# Redesigning an antibody Fv against a nuclease domain protein

The target was Phage-Barnase-EndoU-ColicinE5/D-RelE like nuclease 3 domain-containing protein.

Target sequence: MTSNPNFQEFLREKRAWYKTIGSVHCPILNENVIFNSKGFYHLRYDSFGKARNIKEQSYKLGLLPLVIPVVKNATKIHEYKKQQYSKPLGKYFEIWELREIVGQQKTIVSVVLRRIGNGNITFLSVWKRKDKQTKKTI

Starting Fv, with its heavy chain (HC) and light chain (LC) each numbered sequentially: VH: QITLKESGPTLVKPTQTLTLTCTFSGFSLDYYLLAVSWIRQPPGKALEWLASINENGGVAYNPSLKSRLTVTKDTSKNQVVLTMTNMDPVDTATYYCARRLDYYVDYWGQGTLVTVSS VL: DIQMTQSPSSLSTSVGDRVTITCRASQDTGDFLAWYQQKPGKAPKLLIYDASNRESGVASRFSGSGSGTDFTFTISSLQPEDVATYFCQQPRHEAATFGQGTKLEIK

A model of the two together, with the target as the first chain:
């Protein structure tokens, strides 16, 4: 439940930690990645503003500490997509998936970054590969 | 260029159902992160968000109006349709179709005034 | 449901003056807040998104600040073409809500 005290305490902790990040330099992109409140919101809500279930929120929030090492240490871009959102104006969404192996269990963690038009590169989402089924949750 | 245009009746009687169509061009509602929103503005009053529909056909409705609203889309025609039941004179407003990008509206239609009067 | 309280409801001031408009959200919205300009008979235009980011093509005299529940919109030096109604908006929690607006006029 969204009012569960254990979840609310977990959420408060993760929000406070997230606010300390600001930006992280990504060597493979030669760009800074911005960790704004929209990135945190998207871990809890989809791009439409509909709340994710608590299990999915807890999963994504729990992966937050692994995002920074992936951004700092990725040596290749696992996936890049360019989606045209304004054909007459030539404007695009750019989406990068960065991927890095973490821990002794060699868990693969994916981090998705986004740029809208000429804006900043911002953090969008995170997941583990072995938790990935048949579709990505962006 | 990106355009959205609202079409439908401009006069509706109380209790009737309003159906408005949004026809848009310059983008497709099959790209991630885009949505089409319906927003209304009673004369001289604040904007009120009604509903949004995304590329997957998911819809979010204003909770205070949810029982009266239905939004559907026809992606092949670049159209979104709003249906609002049990119209009342307080529903008199300019109805806007708008493009929502990353939570905010970046393109608005010109709007269509709908008057609810017996 | 998040309610937006905007003040003042109207403001009359002179060309060149600094204009300040505020919005208060009933719940913490982080930096999720937009400001729109609506000229008479026209659809709104987005000026500021994410509390402080100016939309492309928007004049530098327009700015926004704040986070959490208290937000401020500023016109540093009022111009004649800035006569309009200004709205804040929060887009969170499946129910985007708009402030009631501030009608700005020139004396």
């Amino acid at each position: 439940m969204t009012s569960n005290p254990n979840f609310q305490e977990f959420l408060r902790e993760k929000r406070a930690w997230y606010k300390t990040i600001g930006s992280v330099h990504c060597p493979i992109l030669n760009e800074n990645v911005i960790f704004n409140s929209k990135g945190f919101y998207h871990l809890r809500y989809d791009s439409f503003g509909k709340a994710r279930n608590i299990k999915e929120q807890s999963y994504k929030l729990g992966l937050l500490p692994l995002v920074i090492p992936v951004v700092k240490n990725a040596t290749k871009i696992h996936e890049y997509k360019k989606q045209q959102y304004s054909k007459p104006l030539g404007k695009y969404f750019e989406i990068w998936e960065l991927r890095e192996i973490v821990g002794q269990q060699k868990t693969i963690v994916s981090v998705v970054l986004r740029r809208i038009g000429n804006g900043n590169i911002t953090f969008l989402s995170v997941w583990k590969r072995k938790d990935k089924q048949t579709k990505k949750t962006i | 260029q990106i355009t959205l245009k609202e079409s439908g009746p401009t006069l509706v009687k109380p209790t009737q159902t309003l159906t408005l169509t949004c026809t848009f061009s310059g983008f497709s509602l099959d790209y991630y992160l885009l949505a089409v929103s319906w927003i209304r503005q009673p004369p001289g009053k604040a904007l009120e968000w009604l509903a949004s529909i995304n590329e997957n056909g998911g819809v979010a409705y204003n909770p205070s109006l949810k029982s009266r609203l239905t939004v559907t889309k026809d992606t092949s025609k670049n159209q979104v349709v709003l249906t609002m039941t049990n119209m009342d004179p307080v529903d008199t407003a300019t109805y806007y179709c708008a493009r929502r990008l990353d939570y905010y509206v970046d393109y608005w239609g010109q709007g269509t005034l709908v008057t609810v009067s017996s | 449901d998040i309610q937006m309280t905007q003040s003042p409801s109207s403001l009359s001031t002179s060309v060149g003056d600094r204009v300040t408009i505020t919005c208060r959200a009933s719940q913490d919205t982080g930096d999720f807040l937009a400001w729109y300009q609506q000229k008479p008979g026209k659809a709104p235009k987005l000026l500021i998104y994410d509390a402080s980011n100016r939309e492309s093509g928007v004049a530098s005299r327009f700015s926004g600040s704040g986070s959490g529940t208290d937000f401020t919109f500023t016109i540093s030096s009022l111009q004649p073409e800035d006569v309009a109604t200004y709205f804040c908006q929060q887009p969170r929690h499946e129910a985007a809500t708009f402030g009631q607006g501030t009608k700005l006029e020139i004396k």

All structures and outcomes below are computed predictions, plausible but untested by experiment.

## CDR-H3 and the surface around target Lys38

The first mutant was HC Phe27→Val/Arg100→Lys/Tyr103→Arg. In CDR-H3, Tyr103 lay against target Lys38, Tyr41 and Ser47, and Arg100 grazed target Ser47 and Phe48. HC Phe27 had no lasting contact. The modelled interaction became far weaker than the starting design's, and no reliable binding pose emerged. An arginine beside target Lys38 may have replaced aromatic packing with charge repulsion, though the other substitutions could share the blame.

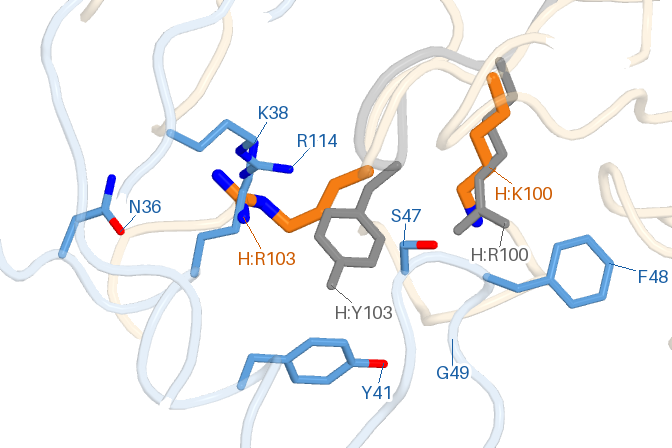
HC Tyr103→Arg/Arg100→Lys overlaid on the earlier pose near target Lys38, Tyr41, Ser47 and Phe48, with old side chains gray, new ones orange and target residues blue. Here and below, any dashes link polar atoms that lie close in one sampled model; some don't hold up in repeat predictions, and the text doesn't count them.

Next came HC Leu33→Asp/Arg99→Tyr with LC Phe32→Ser. HC Leu33 touched target Phe93 and Arg114, HC Arg99 lay against target Tyr85 and hydrogen-bonded to its backbone, and LC Phe32 covered target Ser37, Lys38 and Tyr41. Predicted binding weakened sharply, leaving the complex uncertain. Aspartate and serine probably made poor stand-ins for nonpolar packing surfaces.

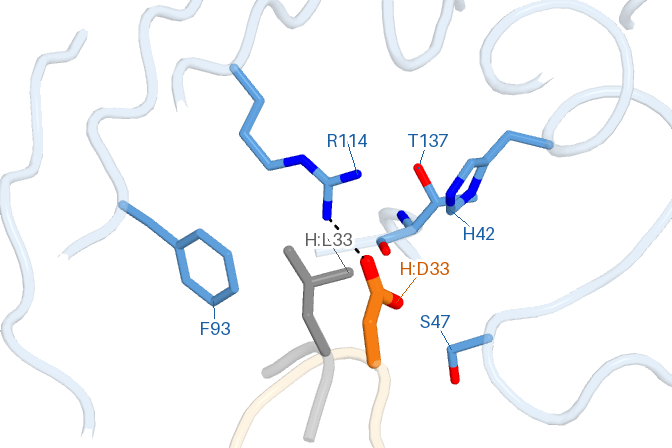
HC Leu33→Asp, with target Phe93 and Arg114.

HC Phe27→Val/Asp102→Leu paired the noncontacting CDR-H1 position with a CDR-H3 residue. Asp102 formed salt bridges with target Lys38 and Arg114, touched target Ile116, and hydrogen-bonded to Lys38 through its backbone. The result was a much weaker modelled interaction with no dependable pose, plausibly because leucine could not balance those positive charges.

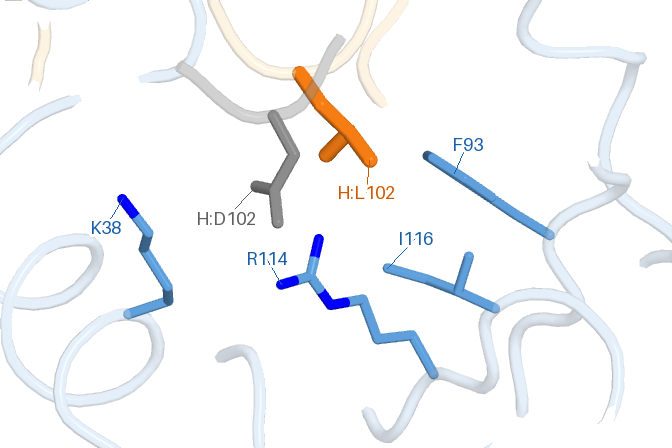
HC Asp102→Leu among target Lys38, Arg114 and Ile116.

HC Ile53→Phe/Asp102→Tyr replaced the same salt-bridging aspartate, along with a CDR-H2 residue that brushed target Phe48. The predicted interaction was again far weaker, and the antibody could not be placed reliably. Tyrosine offered a hydroxyl, but presumably that did not make up for the missing charge.

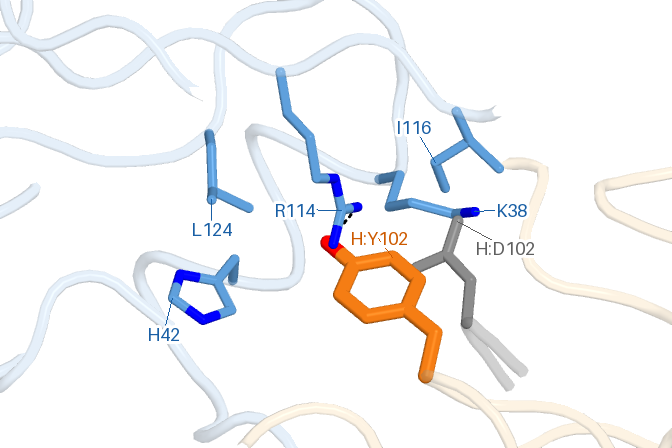
HC Asp102→Tyr, with target Lys38, His42 and Arg114.

HC Ser52→Glu was combined with LC Phe32→Ser. HC Ser52 sat against target Phe48, and the LC ring against target Ser37, Lys38 and Tyr41. Modelled binding fell steeply, with no settled pose. Both mutants lacking LC Phe32 had now fared badly, suggesting that its ring mattered, although a charge pressed against target Phe48 could also have hurt.

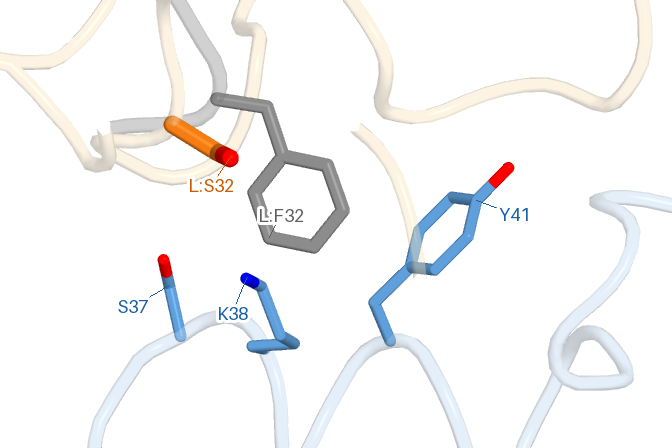
LC Phe32→Ser overlaid on the earlier pose beside target Ser37, Lys38 and Tyr41.

## CDR-H1 and the light-chain loops

HC Tyr31→Phe came with LC His93→Glu. The CDR-H1 tyrosine rested on target Tyr85, while the CDR-L3 histidine's backbone hydrogen-bonded to target Tyr41. The modelled interaction grew stronger, and this mutant became the running best.

HC Phe31 now met target Gln83 and Phe93, and LC Glu93 touched target Phe48. LC Arg92 gained packing and a hydrogen bond with target Tyr45, while HC Arg99 lost its packing against target Tyr85. Dropping the hydroxyl may have let the HC ring settle onto the target's strands, but neither substitution was tested alone.

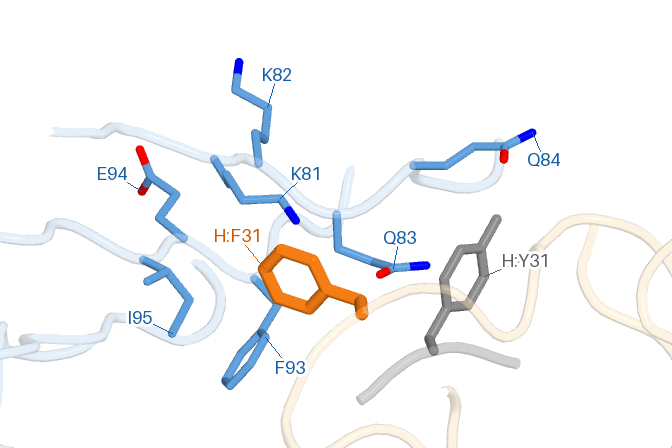
HC Tyr31→Phe near target Lys81, Gln83 and Phe93.

On that background came HC Gly26→Val/Asn54→Ala with LC Gly30→Glu. The HC and LC glycines skimmed target Ser86 and Ser37, respectively, and HC Asn54 contacted target Phe48. Predicted binding got weaker. HC Val26 packed against target Ser86, HC Ala54 stayed on target Phe48, and LC Glu30 formed salt bridges with target Arg15 and Arg44. These contacts did not explain the loss; perhaps the loops needed glycine's backbone freedom.

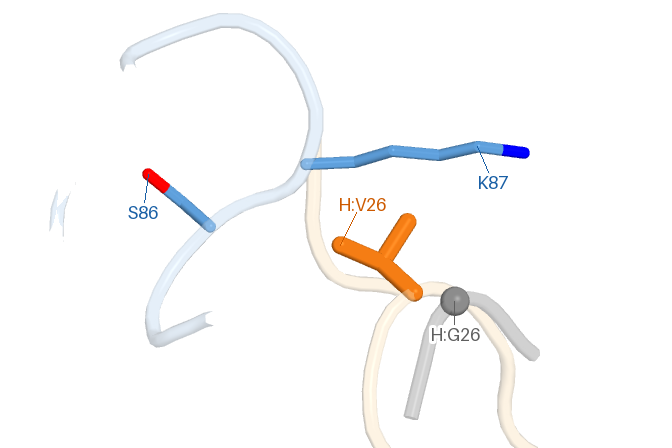
HC Gly26→Val beside target Ser86 and Lys87.

## The heavy-chain loops along the target's strands

HC Asp102→Trp with LC Glu93→Val changed the partner of target Lys38 and Arg114, plus an LC contact with target Phe48. This made the modelled interaction much weaker. The tryptophan lay against target Arg114 and Leu124 without the salt bridges, and the valine made only glancing contacts. LC Asp31 picked up a salt bridge to target Lys38, apparently too little to compensate.

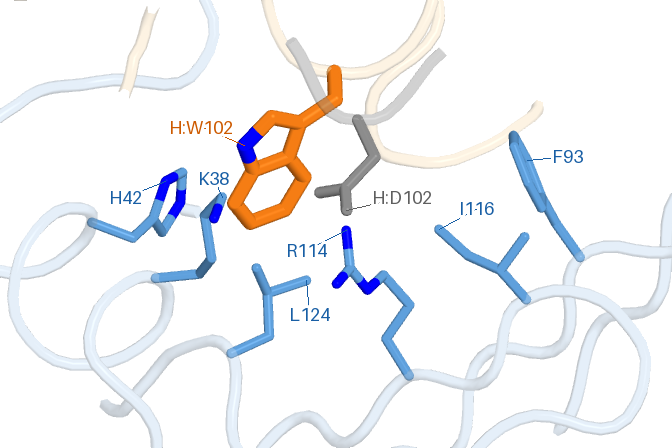
HC Asp102→Trp, with target Lys38, Arg114 and Leu124.

The next mutant was HC Phe31→Asp/Leu34→Tyr/Tyr107→Trp. In the running best, Phe31 leaned on target Gln83 and Phe93, Leu34 had no persistent contact, and Tyr107 just reached target Leu89. A far weaker predicted interaction followed, without a trustworthy pose. Aspartate likely suited target Phe93 poorly, and the larger rings may have distorted their loops.

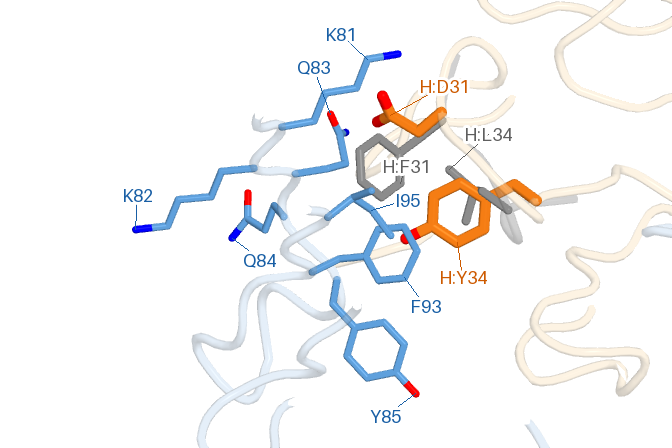
HC Phe31→Asp/Leu34→Tyr, with target Gln83, Tyr85 and Phe93.

HC Asp30→Glu/Leu34→Lys/Tyr104→Leu changed that leucine again, along with a faint contact from Asp30 to target Gln83 and packing from Tyr104 against target Lys38. Computed binding weakened greatly, and no clear pose remained. Losing the ring may have mattered, or HC Leu34 may have supported its loop's shape even without a steady target contact.

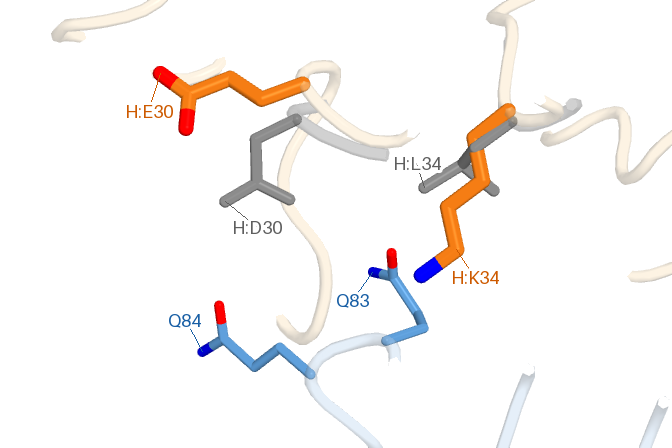
HC Asp30→Glu/Leu34→Lys overlaid on the earlier pose near target Gln83 and Gln84.

## From the target's Phe48 loop to its Lys81 strand

HC Gly58→Asp was paired with LC Arg92→Phe. The CDR-H2 glycine hardly reached target Phe48, while the CDR-L3 arginine lay along target Tyr41 and Tyr45 and hydrogen-bonded to the latter. The modelled interaction strengthened, and both substitutions joined the running best.

HC Asp58 now packed against target Phe48, and LC Phe92 kept both tyrosine contacts without the hydrogen bond. HC Arg99 also regained its packing against target Tyr85. An aromatic partner may have suited the tyrosines better, while a side chain at HC 58 probably offered more surface.

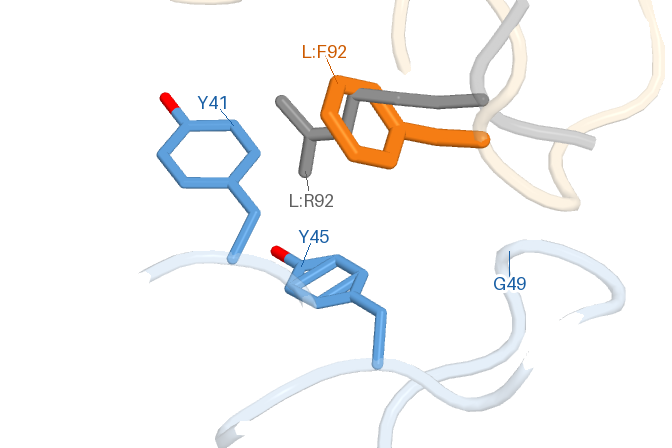
LC Arg92→Phe beside target Tyr41 and Tyr45.

In HC Val59→Thr/Asp102→Gly, the valine had only brushed target Phe48, whereas the aspartate bridged target Lys38 and Arg114. Predicted binding came out far weaker. HC Thr59 remained marginal, HC Gly102 merely grazed target Ser47, and HC Tyr103 lost a hydrogen bond to the backbone of target Asp46. With no added bulk to blame, the missing carboxylate was the likeliest cause.

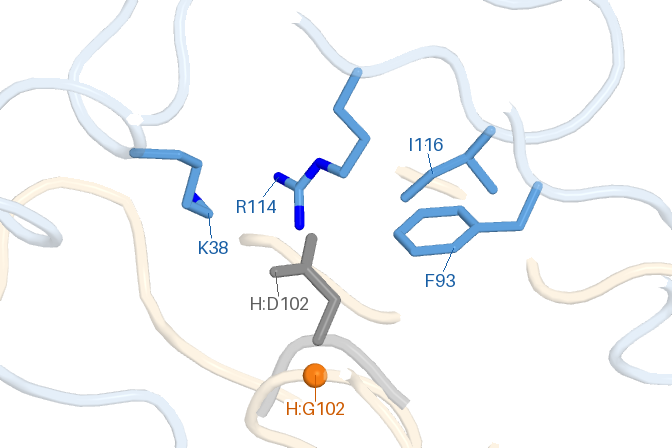
HC Asp102→Gly, with target Lys38, Arg114 and Ile116.

HC Phe31→Ile/Tyr32→Glu/Ala35→Leu altered CDR-H1. Phe31 spanned target Lys81, Lys82, Gln83, Phe93 and Ile95, Tyr32 touched target Ile95 and Ile138, and Ala35 scarcely met target Phe48. A stronger modelled interaction made this the running best.

HC Ile31 fitted against target Gln83, Tyr85 and Phe93, HC Glu32 formed a salt bridge with target Lys81, and HC Leu35 reached target Phe48. The backbones of HC Gly26 and target Lys87 also gained a hydrogen bond, while LC Ser56 lost its bond to target Lys91. Charge pairing and nonpolar packing could both have contributed.

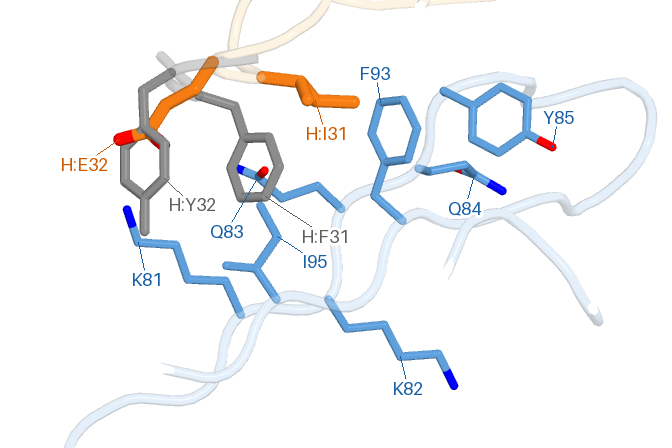
HC Phe31→Ile/Tyr32→Glu near target Lys81, Gln83, Tyr85 and Phe93.

## CDR-H3 and the surrounding loops

HC Asn54→Asp/Asp102→Glu changed a contact with target Phe48 and lengthened the acid that paired with target Lys38 and Arg114. The modelled interaction was essentially unchanged, so the running best stayed. HC Asp54 still touched target Phe48, and HC Glu102 kept the salt bridges, though not the backbone hydrogen bond or the contact with target Ile116. Charge therefore seemed more important than exact shape at HC 102.

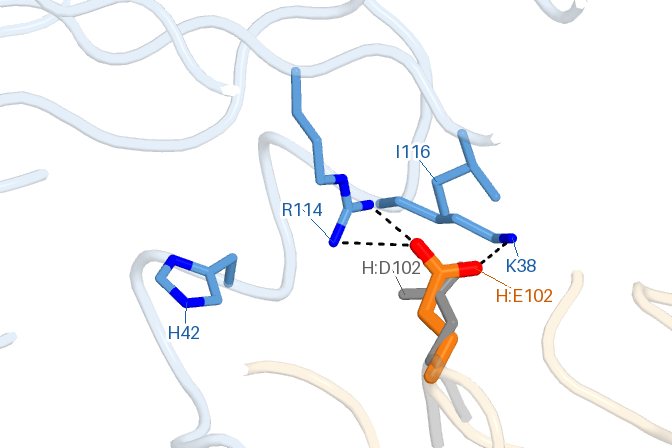
HC Asp102→Glu, with target Lys38 and Arg114.

HC Ile31→Phe/Tyr103→Phe followed. Ile31 sat on target Gln83, Tyr85 and Phe93, and Tyr103 on target Ser47 and Gly49. Predicted binding weakened. HC Phe31 lacked the Tyr85 contact, HC Phe103 met target Lys38 and His42 instead, and the salt bridge from HC Glu32 to target Lys81 disappeared. Phenylalanine had been acceptable at HC 31 earlier, so it may have fitted less well beside Glu32, or the hydroxyl at HC 103 may have mattered.

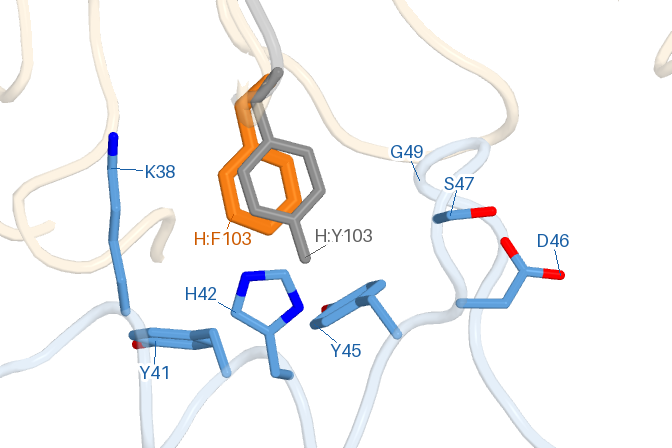
HC Tyr103→Phe among target Lys38, His42, Ser47 and Gly49.

HC Leu34→Phe came with LC Glu93→Phe. The leucine now rested on target Tyr85, and the glutamate's backbone hydrogen-bonded to that of target Gly49. The modelled interaction became much weaker. LC Phe93 preserved the backbone bond, but HC Phe34 held no stable contact. HC Ile2 also came away from target Ser86 and Pro88, and HC Gly26 from target Lys87, suggesting that the larger HC side chain had displaced this edge of the interface.

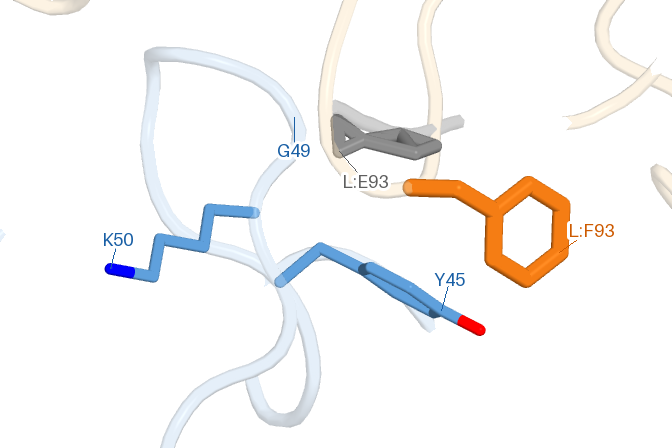
LC Glu93→Phe near target Tyr45, Gly49 and Lys50.

HC Gly26→Gln/Asn54→Leu was combined with LC Glu93→His. HC Gly26 and LC Glu93 made backbone hydrogen bonds with target Lys87 and Gly49, respectively, and HC Asn54 touched target Phe48. The outcome was weaker predicted binding. LC His93 kept its bond and added target Tyr45, and HC Leu54 covered target Ser47 and Phe48. However, HC Gln26 lost steady contact, HC Ile31 left target Tyr85, and HC Glu32 lost its salt bridge, pointing to a disturbed CDR-H1 as the likely cause.

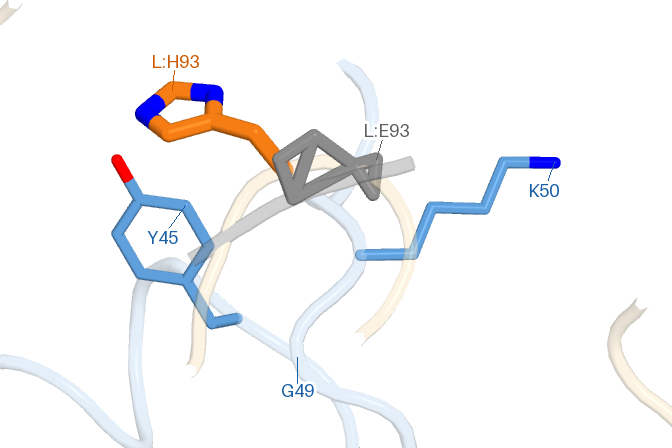
LC Glu93→His beside target Tyr45 and Gly49.

## What this target wants from a binder

The overall best design carried HC Tyr31→Ile/Tyr32→Glu/Ala35→Leu/Gly58→Asp and LC Arg92→Phe/His93→Glu. Its modelled interaction was far stronger than the starting design's, and its interface was confidently predicted.

Final sequence: VH: QITLKESGPTLVKPTQTLTLTCTFSGFSLDIELLLVSWIRQPPGKALEWLASINENGDVAYNPSLKSRLTVTKDTSKNQVVLTMTNMDPVDTATYYCARRLDYYVDYWGQGTLVTVSS VL: DIQMTQSPSSLSTSVGDRVTITCRASQDTGDFLAWYQQKPGKAPKLLIYDASNRESGVASRFSGSGSGTDFTFTISSLQPEDVATYFCQQPFEEAATFGQGTKLEIK

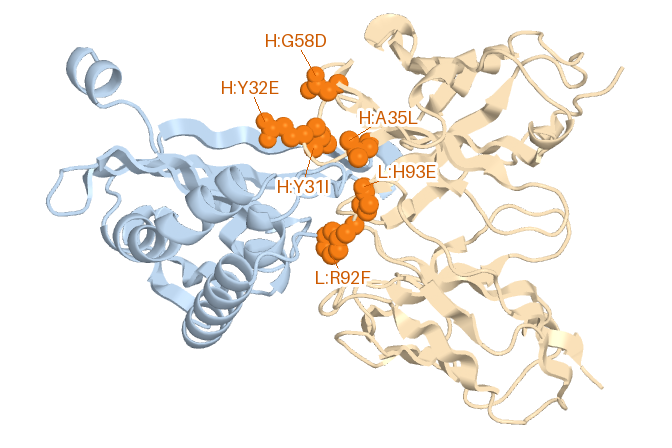
The whole final complex, with the target pale blue, the binder pale orange and side chains that differ from the start as orange spheres.

Every mutant combined substitutions, so preferences at single positions remain inferences. The predictions most clearly favored an acid at HC 102, either aspartate or glutamate, facing target Lys38 and Arg114. Nearby, they favored keeping HC Tyr103, with phenylalanines at LC 32 and LC 92 against the surface around target Tyr41.

Along the target's strands, the favored combination was nonpolar HC Ile31 against target Tyr85 and Phe93, with acidic HC Glu32 facing target Lys81. HC Leu35 and Asp58 added packing around target Phe48, while LC Glu93 held target Gly49 through its backbone.

The predictions argued against uncharged residues at HC 102, serine at LC 32, aspartate at HC 31 or 33, and replacing HC Leu34 with a ring or a charge. They also favored leaving HC 26 as glycine, where the backbone itself met the target.